User: A tryptophan on one strand stands out in this site, flanked by helices bearing arginines. What do the predictions say about replacements in a helical minibinder facing it?
The target, a response regulator from Eisenbergiella: MEVVIFYDKEAEWYKQCMSEPETDCRLYFRPWEKVYENEWLEEGGPSLAAVVVNGAAGMNCCHEIRKRSRGLPVLWVSDQEGFLAESRRIPVQEFWTQPVSCRLLKRIIQCMLAEYRKSRPSG
The starting binder: MSIEELKEEIKELSKQFEAVWRQKRKYKKILSGKNPKKYAILNKRENAILKSIQEELDEVKDELKKKKKKKKKKKKR

This is the structural model for those sequences.
């Protein structure tokens, strides 16, 4: 399974601690602006998108993902709790606020992927 | 892992545990009465995350106990 991680400058450090793939989960990091391009959707696209992007840019990134994919699970990590209501309207499947450690982010992603497999065992 | 590294691991896992607990309380406050189906989905996911953290905590605590036992045994012998 593939996970795209959209990040801003403040979240680029996640690339260092999450760069090693696990057994069946490959992580692909993209600057959040790449959400407007088609590349990340090619070859079947990801199984999950994580948006680790502060401020309104994170909200815009999540909206663009939802506009382009109705069913793709989205995890949104923001610096602002005030976006929680908007996360429900988009919708995203999980909304968290910083700080989120690299290990906790990985754990959240793994749990969401495991849940997705159970509801859609289309391996 | 050394005894000190294991103690630091316990601290890190405990911080993750607390973060998930805060998340659970936030969603309970906002959703449990207004959108029980959405709340149930999120609560189940958060419980799975907690279980994962707890399993790792249990492993690290067991390893710490073993190393403390070995250290005591060497000093006595």
């Amino acid at each position: 399974m593939e996970v795209v991680i959209f990040y801003d400058k403040e979240a680029e450090w996640y690339k260092q601690c999450m760069s090693e793939p696990e057994t069946d989960c490959r992580l692909y990091f993209r600057p959040w602006e790449k959400v407007y391009e088609n590349e990340w959707l090619e070859e079947g696209g990801p199984s999950l998108a994580a948006v680790v992007v502060n401020g309104a840019a994170g909200m815009n990134c999540c909206h663009e993902i939802r506009k382009r994919s109705r069913g793709l699970p989205v995890l949104w990590v923001s610096d602002q709790e005030g976006f929680l209501a908007e996360s429900r309207r988009i919708p995203v499947q999980e909304f968290w606020t910083q700080p989120v450690s690299c290990r906790l982010l990985k754990r959240i992603i793994q749990c969401m992927l495991a849940e997705y497999r159970k509801s859609r065992p289309s391996g | 892992m050394s005894i000190e590294e294991l103690k630091e691991e316990i601290k890190e896992l405990s911080k993750q545990f607390e973060a998930v607990w805060r998340q659970k309380r936030k969603y309970k406050k906002i959703l449990s009465g207004k959108n029980p189906k959405k709340y149930a989905i999120l609560n189940k996911r958060e419980n799975a995350i907690l279980k994962s953290i707890q399993e790792e905590l249990d492993e690290v605590k067991d390893e710490l106990k073993k190393k403390k036992k070995k250290k005591k045994k060497k000093k006595k012998r």

Reply: All structures and binding effects here are computed from modelled interfaces, not measured. The tryptophan is W96. Residues numbered 81 and above are the target's; lower numbers are the binder's. Each mutant is built on, and compared with, the current lead, initially the starting binder.

User: How does binding shift, if at all, with Q16I and E46T?

Reply: Predicted binding hardly shifts, so the lead stays. On the first helix, I16 keeps Q16's contact with L104 and adds R103, but cannot hydrogen-bond to R107. On the second, T46 removes a negative charge near E94 and meets W96. Gains and losses may cancel.

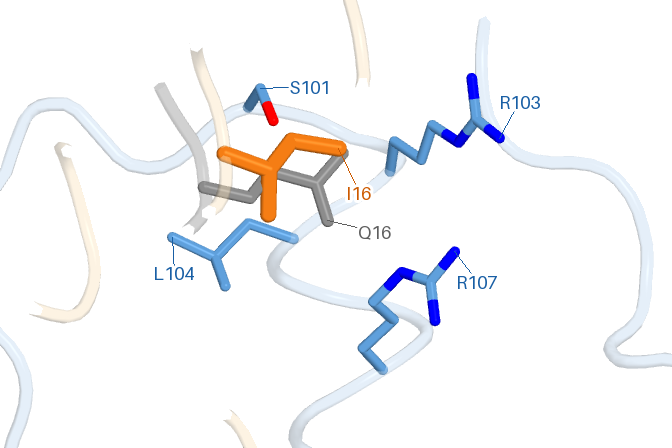
Q16I beside S101, R103, L104 and R107, with the old side chain gray, the new one orange and target residues blue. In every panel, a dashed line is a polar contact in that particular model; only those that persist from model to model count as bonds in the text.

User: Up, down or flat for L13Y, Q23M, I41L and E56P?

Reply: Far down, computationally, with no reliable placement of the binder. Methionine cannot reproduce Q23's hydrogen bond to the F95 backbone. Proline forfeits E56's salt bridges with R103 and R107 and may distort the helix.

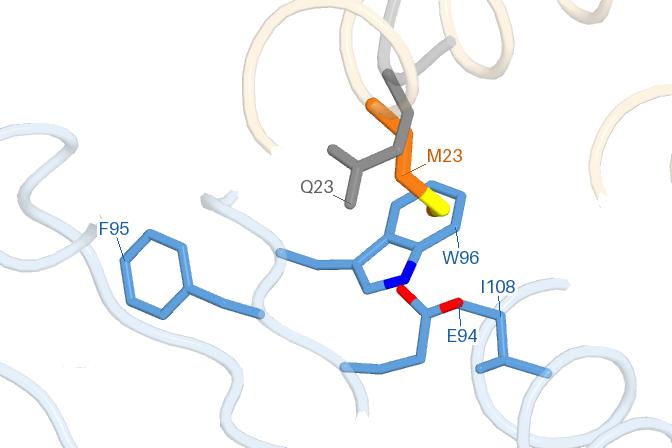
Q23M overlaid on the earlier pose, near E94, F95, W96 and I108.

User: Would E12L, L31I, I41K and L42M compromise the binder's hold?

Reply: Yes, the modelled hold weakens. L12 trades a hydrogen bond with S101 for contact with R103, and residue 31 moves from R88 to L84. Residues 41 and 42 lose their faint contacts. No single culprit emerges.

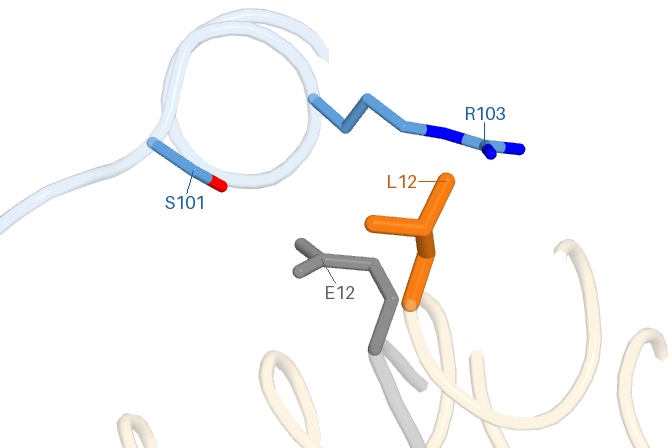
E12L beside S101 and R103.

User: What do E9L, E12D, L13H and E56F do to affinity?

Reply: They reduce predicted affinity and change the pose. H13 hydrogen-bonds to S101 in place of E12, and F56 lies against R103, L104 and R107. However, the salt bridges from E9 and E56 disappear, suggesting that these arginines prefer acidic partners.

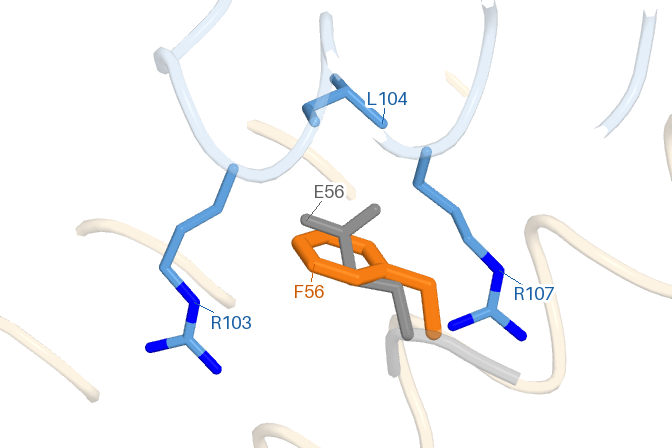
E56F near R103, L104 and R107, with the old binder overlaid on the new pose.

User: Would switching to I30T and K38R improve our hit?

Reply: Yes, a predicted improvement, and this mutant becomes the current lead. I30 rested on L84, whereas T30's hydroxyl bonds to R88. K38 only grazed V92, whereas the longer R38, on the second helix, hydrogen-bonds to its backbone. Y27 also gains a bond to E94. These polar links may share the credit.

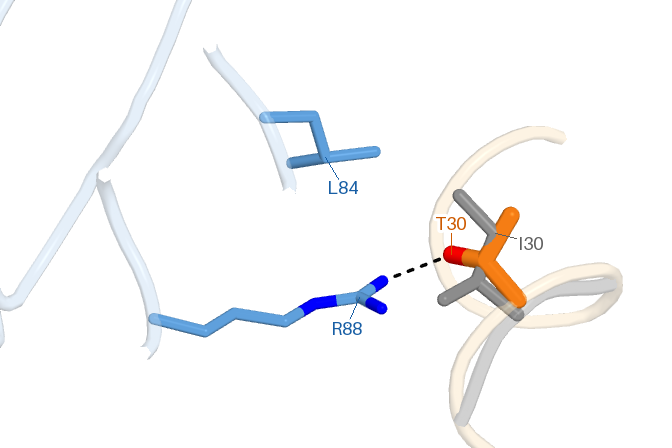
I30T beside L84 and R88.

User: How does binding shift with L13E, Q23N, E46Q and I53L?

Reply: It shifts sharply downward in the models, although E13 pairs with R103, Q46 bonds to E94 and L53 still meets R107. The shorter N23 stays against W96 but loses Q23's hydrogen bonds to E94 and F95, which may contribute.

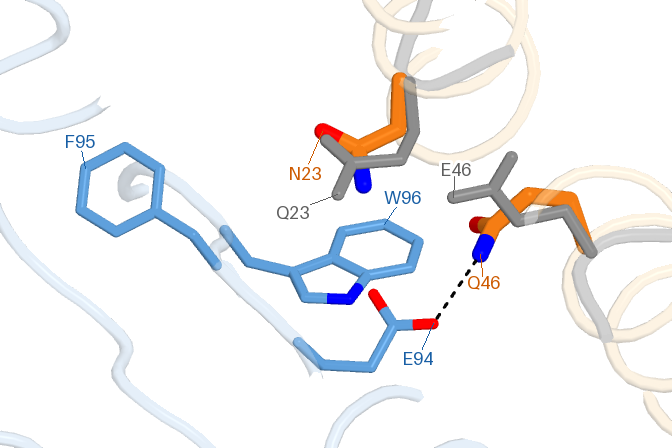
Q23N and E46Q beside E94, F95 and W96.

User: Up, down or flat for E12D and I49M?

Reply: Down, by prediction. D12 swaps the S101 hydrogen bond for a salt bridge with R103. M49 keeps isoleucine's contacts with R107, I108 and C111 and adds W96, but R45 loses its bond to the Q93 backbone. Extra contact need not mean a better fit.

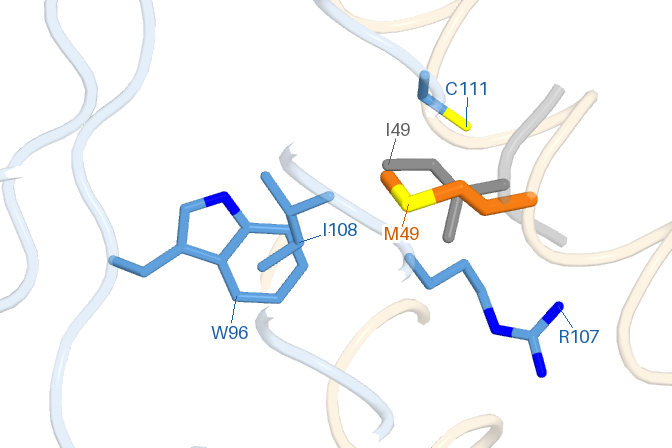
I49M among W96, R107, I108 and C111.

User: Would Q23H with E56S compromise the hold?

Reply: Yes, severely in the prediction, which finds no dependable pose. Q23 bonded to E94 and F95, while E56 paired with R103 and R107. Disturbing both anchors together may be too much.

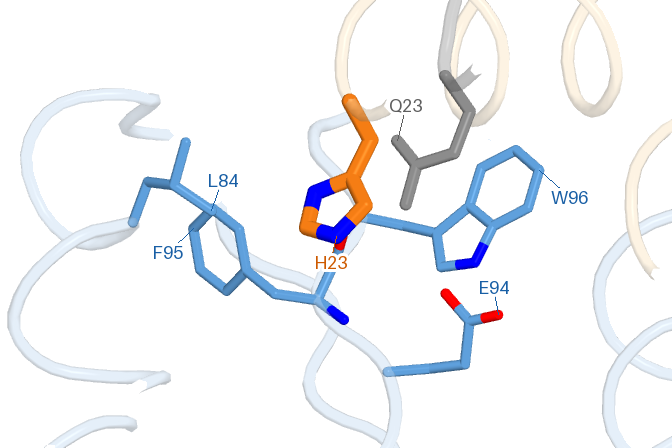
Q23H overlaid on the earlier pose, near L84, E94, F95 and W96.

User: What do E9K, R45F, E46R and I53F do to affinity?

Reply: They lower computed affinity, and the pose shifts. F45 spreads over W96, I108, C111 and M112, F53 adds L104, and R46 now attracts E94. That apparently fails to repay the lost salt bridges from R45 to E94 and E115, and from E9 to R103.

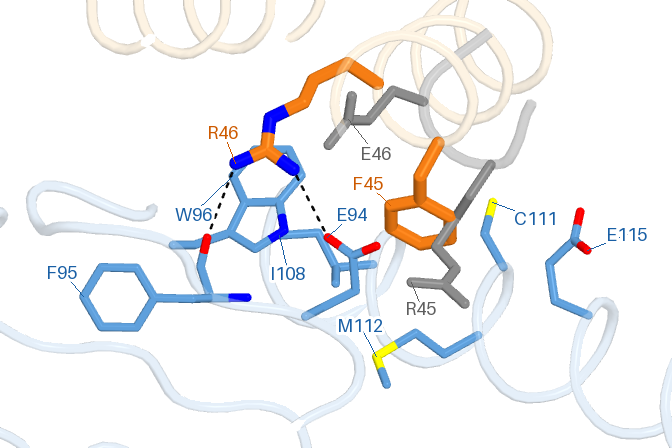
R45F and E46R amid E94, F95, W96, I108, C111, M112 and E115.

User: Would E9F with L31I improve our hit?

Reply: No, it is a large predicted setback. F9 touches R103 without glutamate's charge pairing. I31 still meets R88, but T30's bond to that arginine vanishes, as do those from Q23 and Y27 to E94. Either replacement could be responsible.

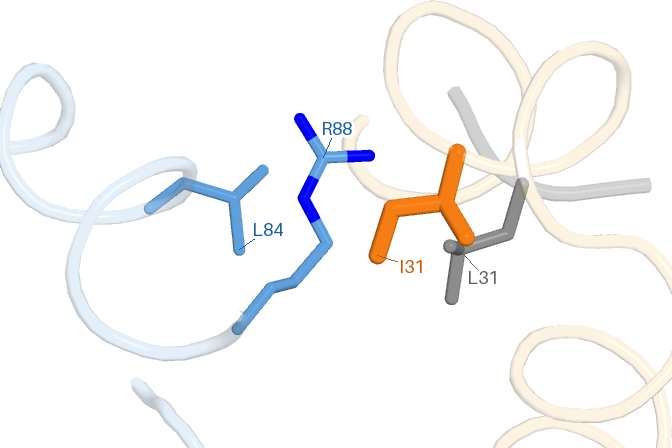
L31I beside L84 and R88.

User: How does binding shift with K26P and R45Q?

Reply: Steeply downward, the models suggest. P26 gives up lysine's contact with L84 and probably strains the first helix. Neutral Q45 still touches E94, but loses both salt bridges and the Q93 backbone bond.

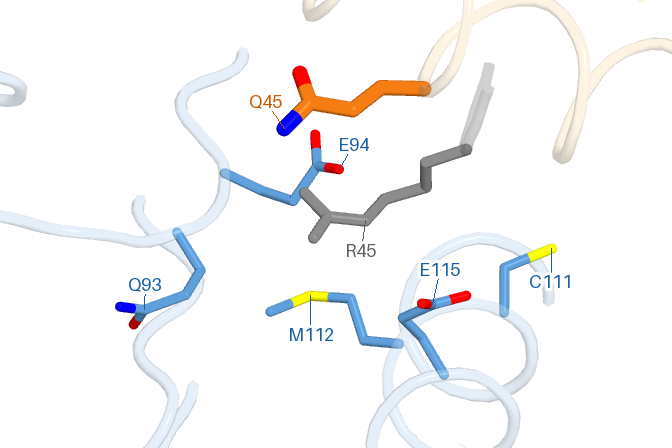
R45Q near Q93, E94, C111, M112 and E115.

User: Up, down or flat for Q23H, Y27V, N35D and L42M?

Reply: Up, in the prediction, making this the current lead. In the loop, D35 forms a salt bridge with R88 where asparagine had no lasting contact, and R38 gains a bond to S87. These may outweigh the hydrogen bonds to E94 and F95 surrendered at 23 and 27, and T30's to R88. H23 stays against W96, while V27 and M42 only brush the target. Histidine at 23 is evidently acceptable in this company.

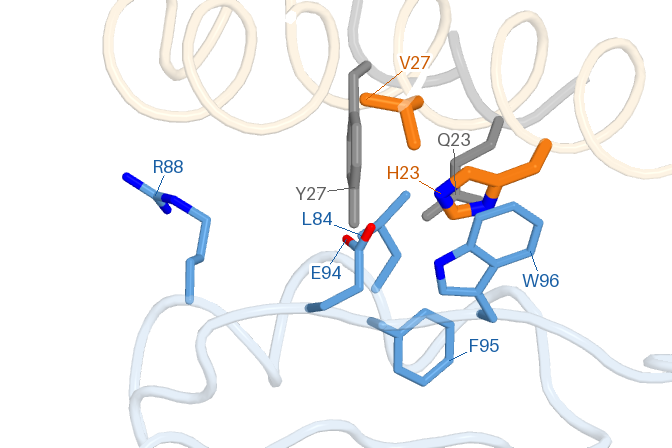
Q23H and Y27V near L84, R88, E94, F95 and W96.

User: Would I53D and E56V compromise the hold?

Reply: Yes, the predicted hold loosens greatly. I53 lay against R107, which D53 scarcely reaches despite its opposite charge. V56 loses both salt bridges, and Q16's bond to R107 goes too, leaving that arginine with less support.

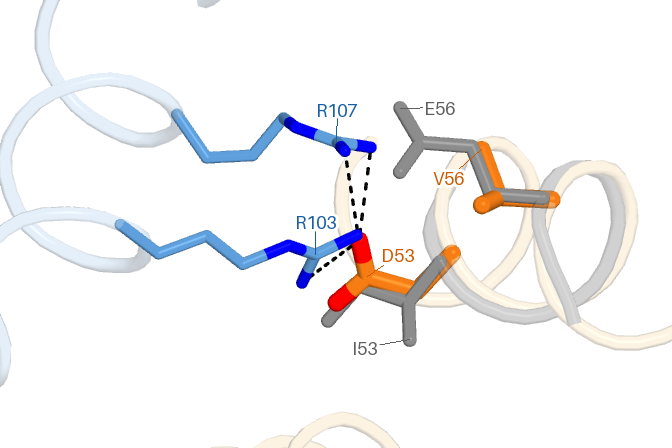
I53D and E56V beside R103 and R107.

User: What do E9D, Q16W, L31D and I49L do to affinity?

Reply: They cut predicted affinity heavily. D9 retains the R103 salt bridge, and L49 keeps isoleucine's partners while adding W96. W16 bonds to S101 instead of R107. D31 pairs with R88, but D35 lets go, so the two acids may compete for one arginine.

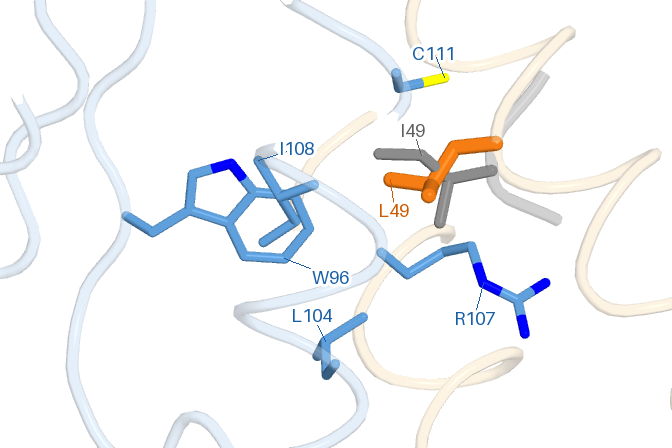
I49L among W96, L104, R107, I108 and C111.

User: Would V27N with E56S improve our hit?

Reply: No, it is a lateral move in the models, and the lead stays. S56 replaces its salt bridges with a hydrogen bond to R107. N27, unlike valine, bonds to R88, as does T30, perhaps compensating. So E56 is not indispensable, and H23 can coexist with S56 here.

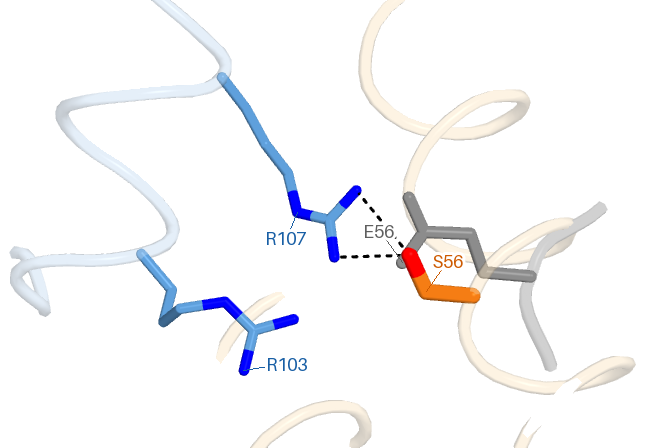
E56S beside R103 and R107.

User: How does binding shift with H23R and S52I?

Reply: Predicted binding drops sharply, and no convincing pose emerges. Arginine may fit poorly where H23 met W96, and isoleucine lacks the hydroxyl with which S52 bonded to R107. Their effects cannot be separated.

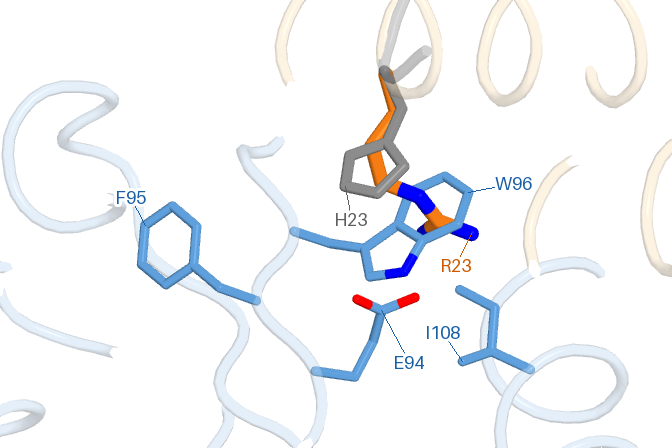
H23R overlaid on the earlier pose, near E94, F95, W96 and I108.

User: Up, down or flat for E9G, E12R, R22F and R45V?

Reply: Far down, as computed. G9 abandons R103, and R12 brings a like charge near it. V45 touches E94 and E115 without arginine's salt bridges, and the D35–R88 bridge also breaks. Residue 22 stays clear of the target either way. Lost charge pairing is a plausible cause.

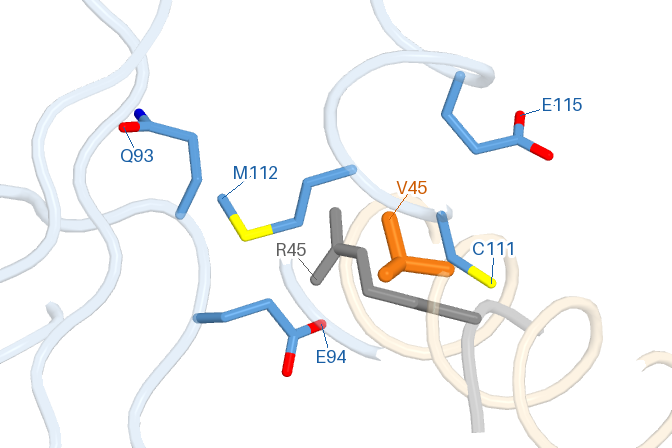
R45V near Q93, E94, C111, M112 and E115.

User: Which design comes out best overall?

Reply: The one carrying Q23H, Y27V, I30T, N35D, K38R and L42M. It is predicted to bind far better than the start, with a confidently modelled interface.
Its sequence: MSIEELKEEIKELSKQFEAVWRHKRKVKKTLSGKDPKRYAIMNKRENAILKSIQEELDEVKDELKKKKKKKKKKKKR

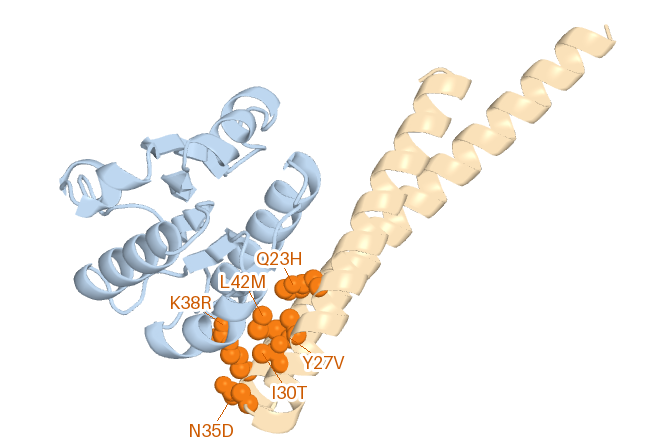
The final complex, with the target pale blue, the binder pale orange and side chains that differ from the start as orange spheres.

User: What does this target want from a binder?

Reply: The predictions favor charged and polar partners around a compact nonpolar center. In that center, V20 and H23 cover W96, I49 meets I108 and C111, and I53 lies along R107.

On one side, they favor acids at 9 and 56 facing R103 and R107, with Q16 and S52 hydrogen-bonding to R107, though serine at 56 is tolerated alongside N27. On the other, they favor an acid at 35 for R88 and arginine at 38 for S87 and the V92 backbone. Arginine at 45 bridges E94 and E115, and every mutant replacing it fares worse.

They argue against prolines within the helices, positive charge near R103, and trading salt bridges for nonpolar bulk. Since every mutant combines replacements, these preferences remain inferences.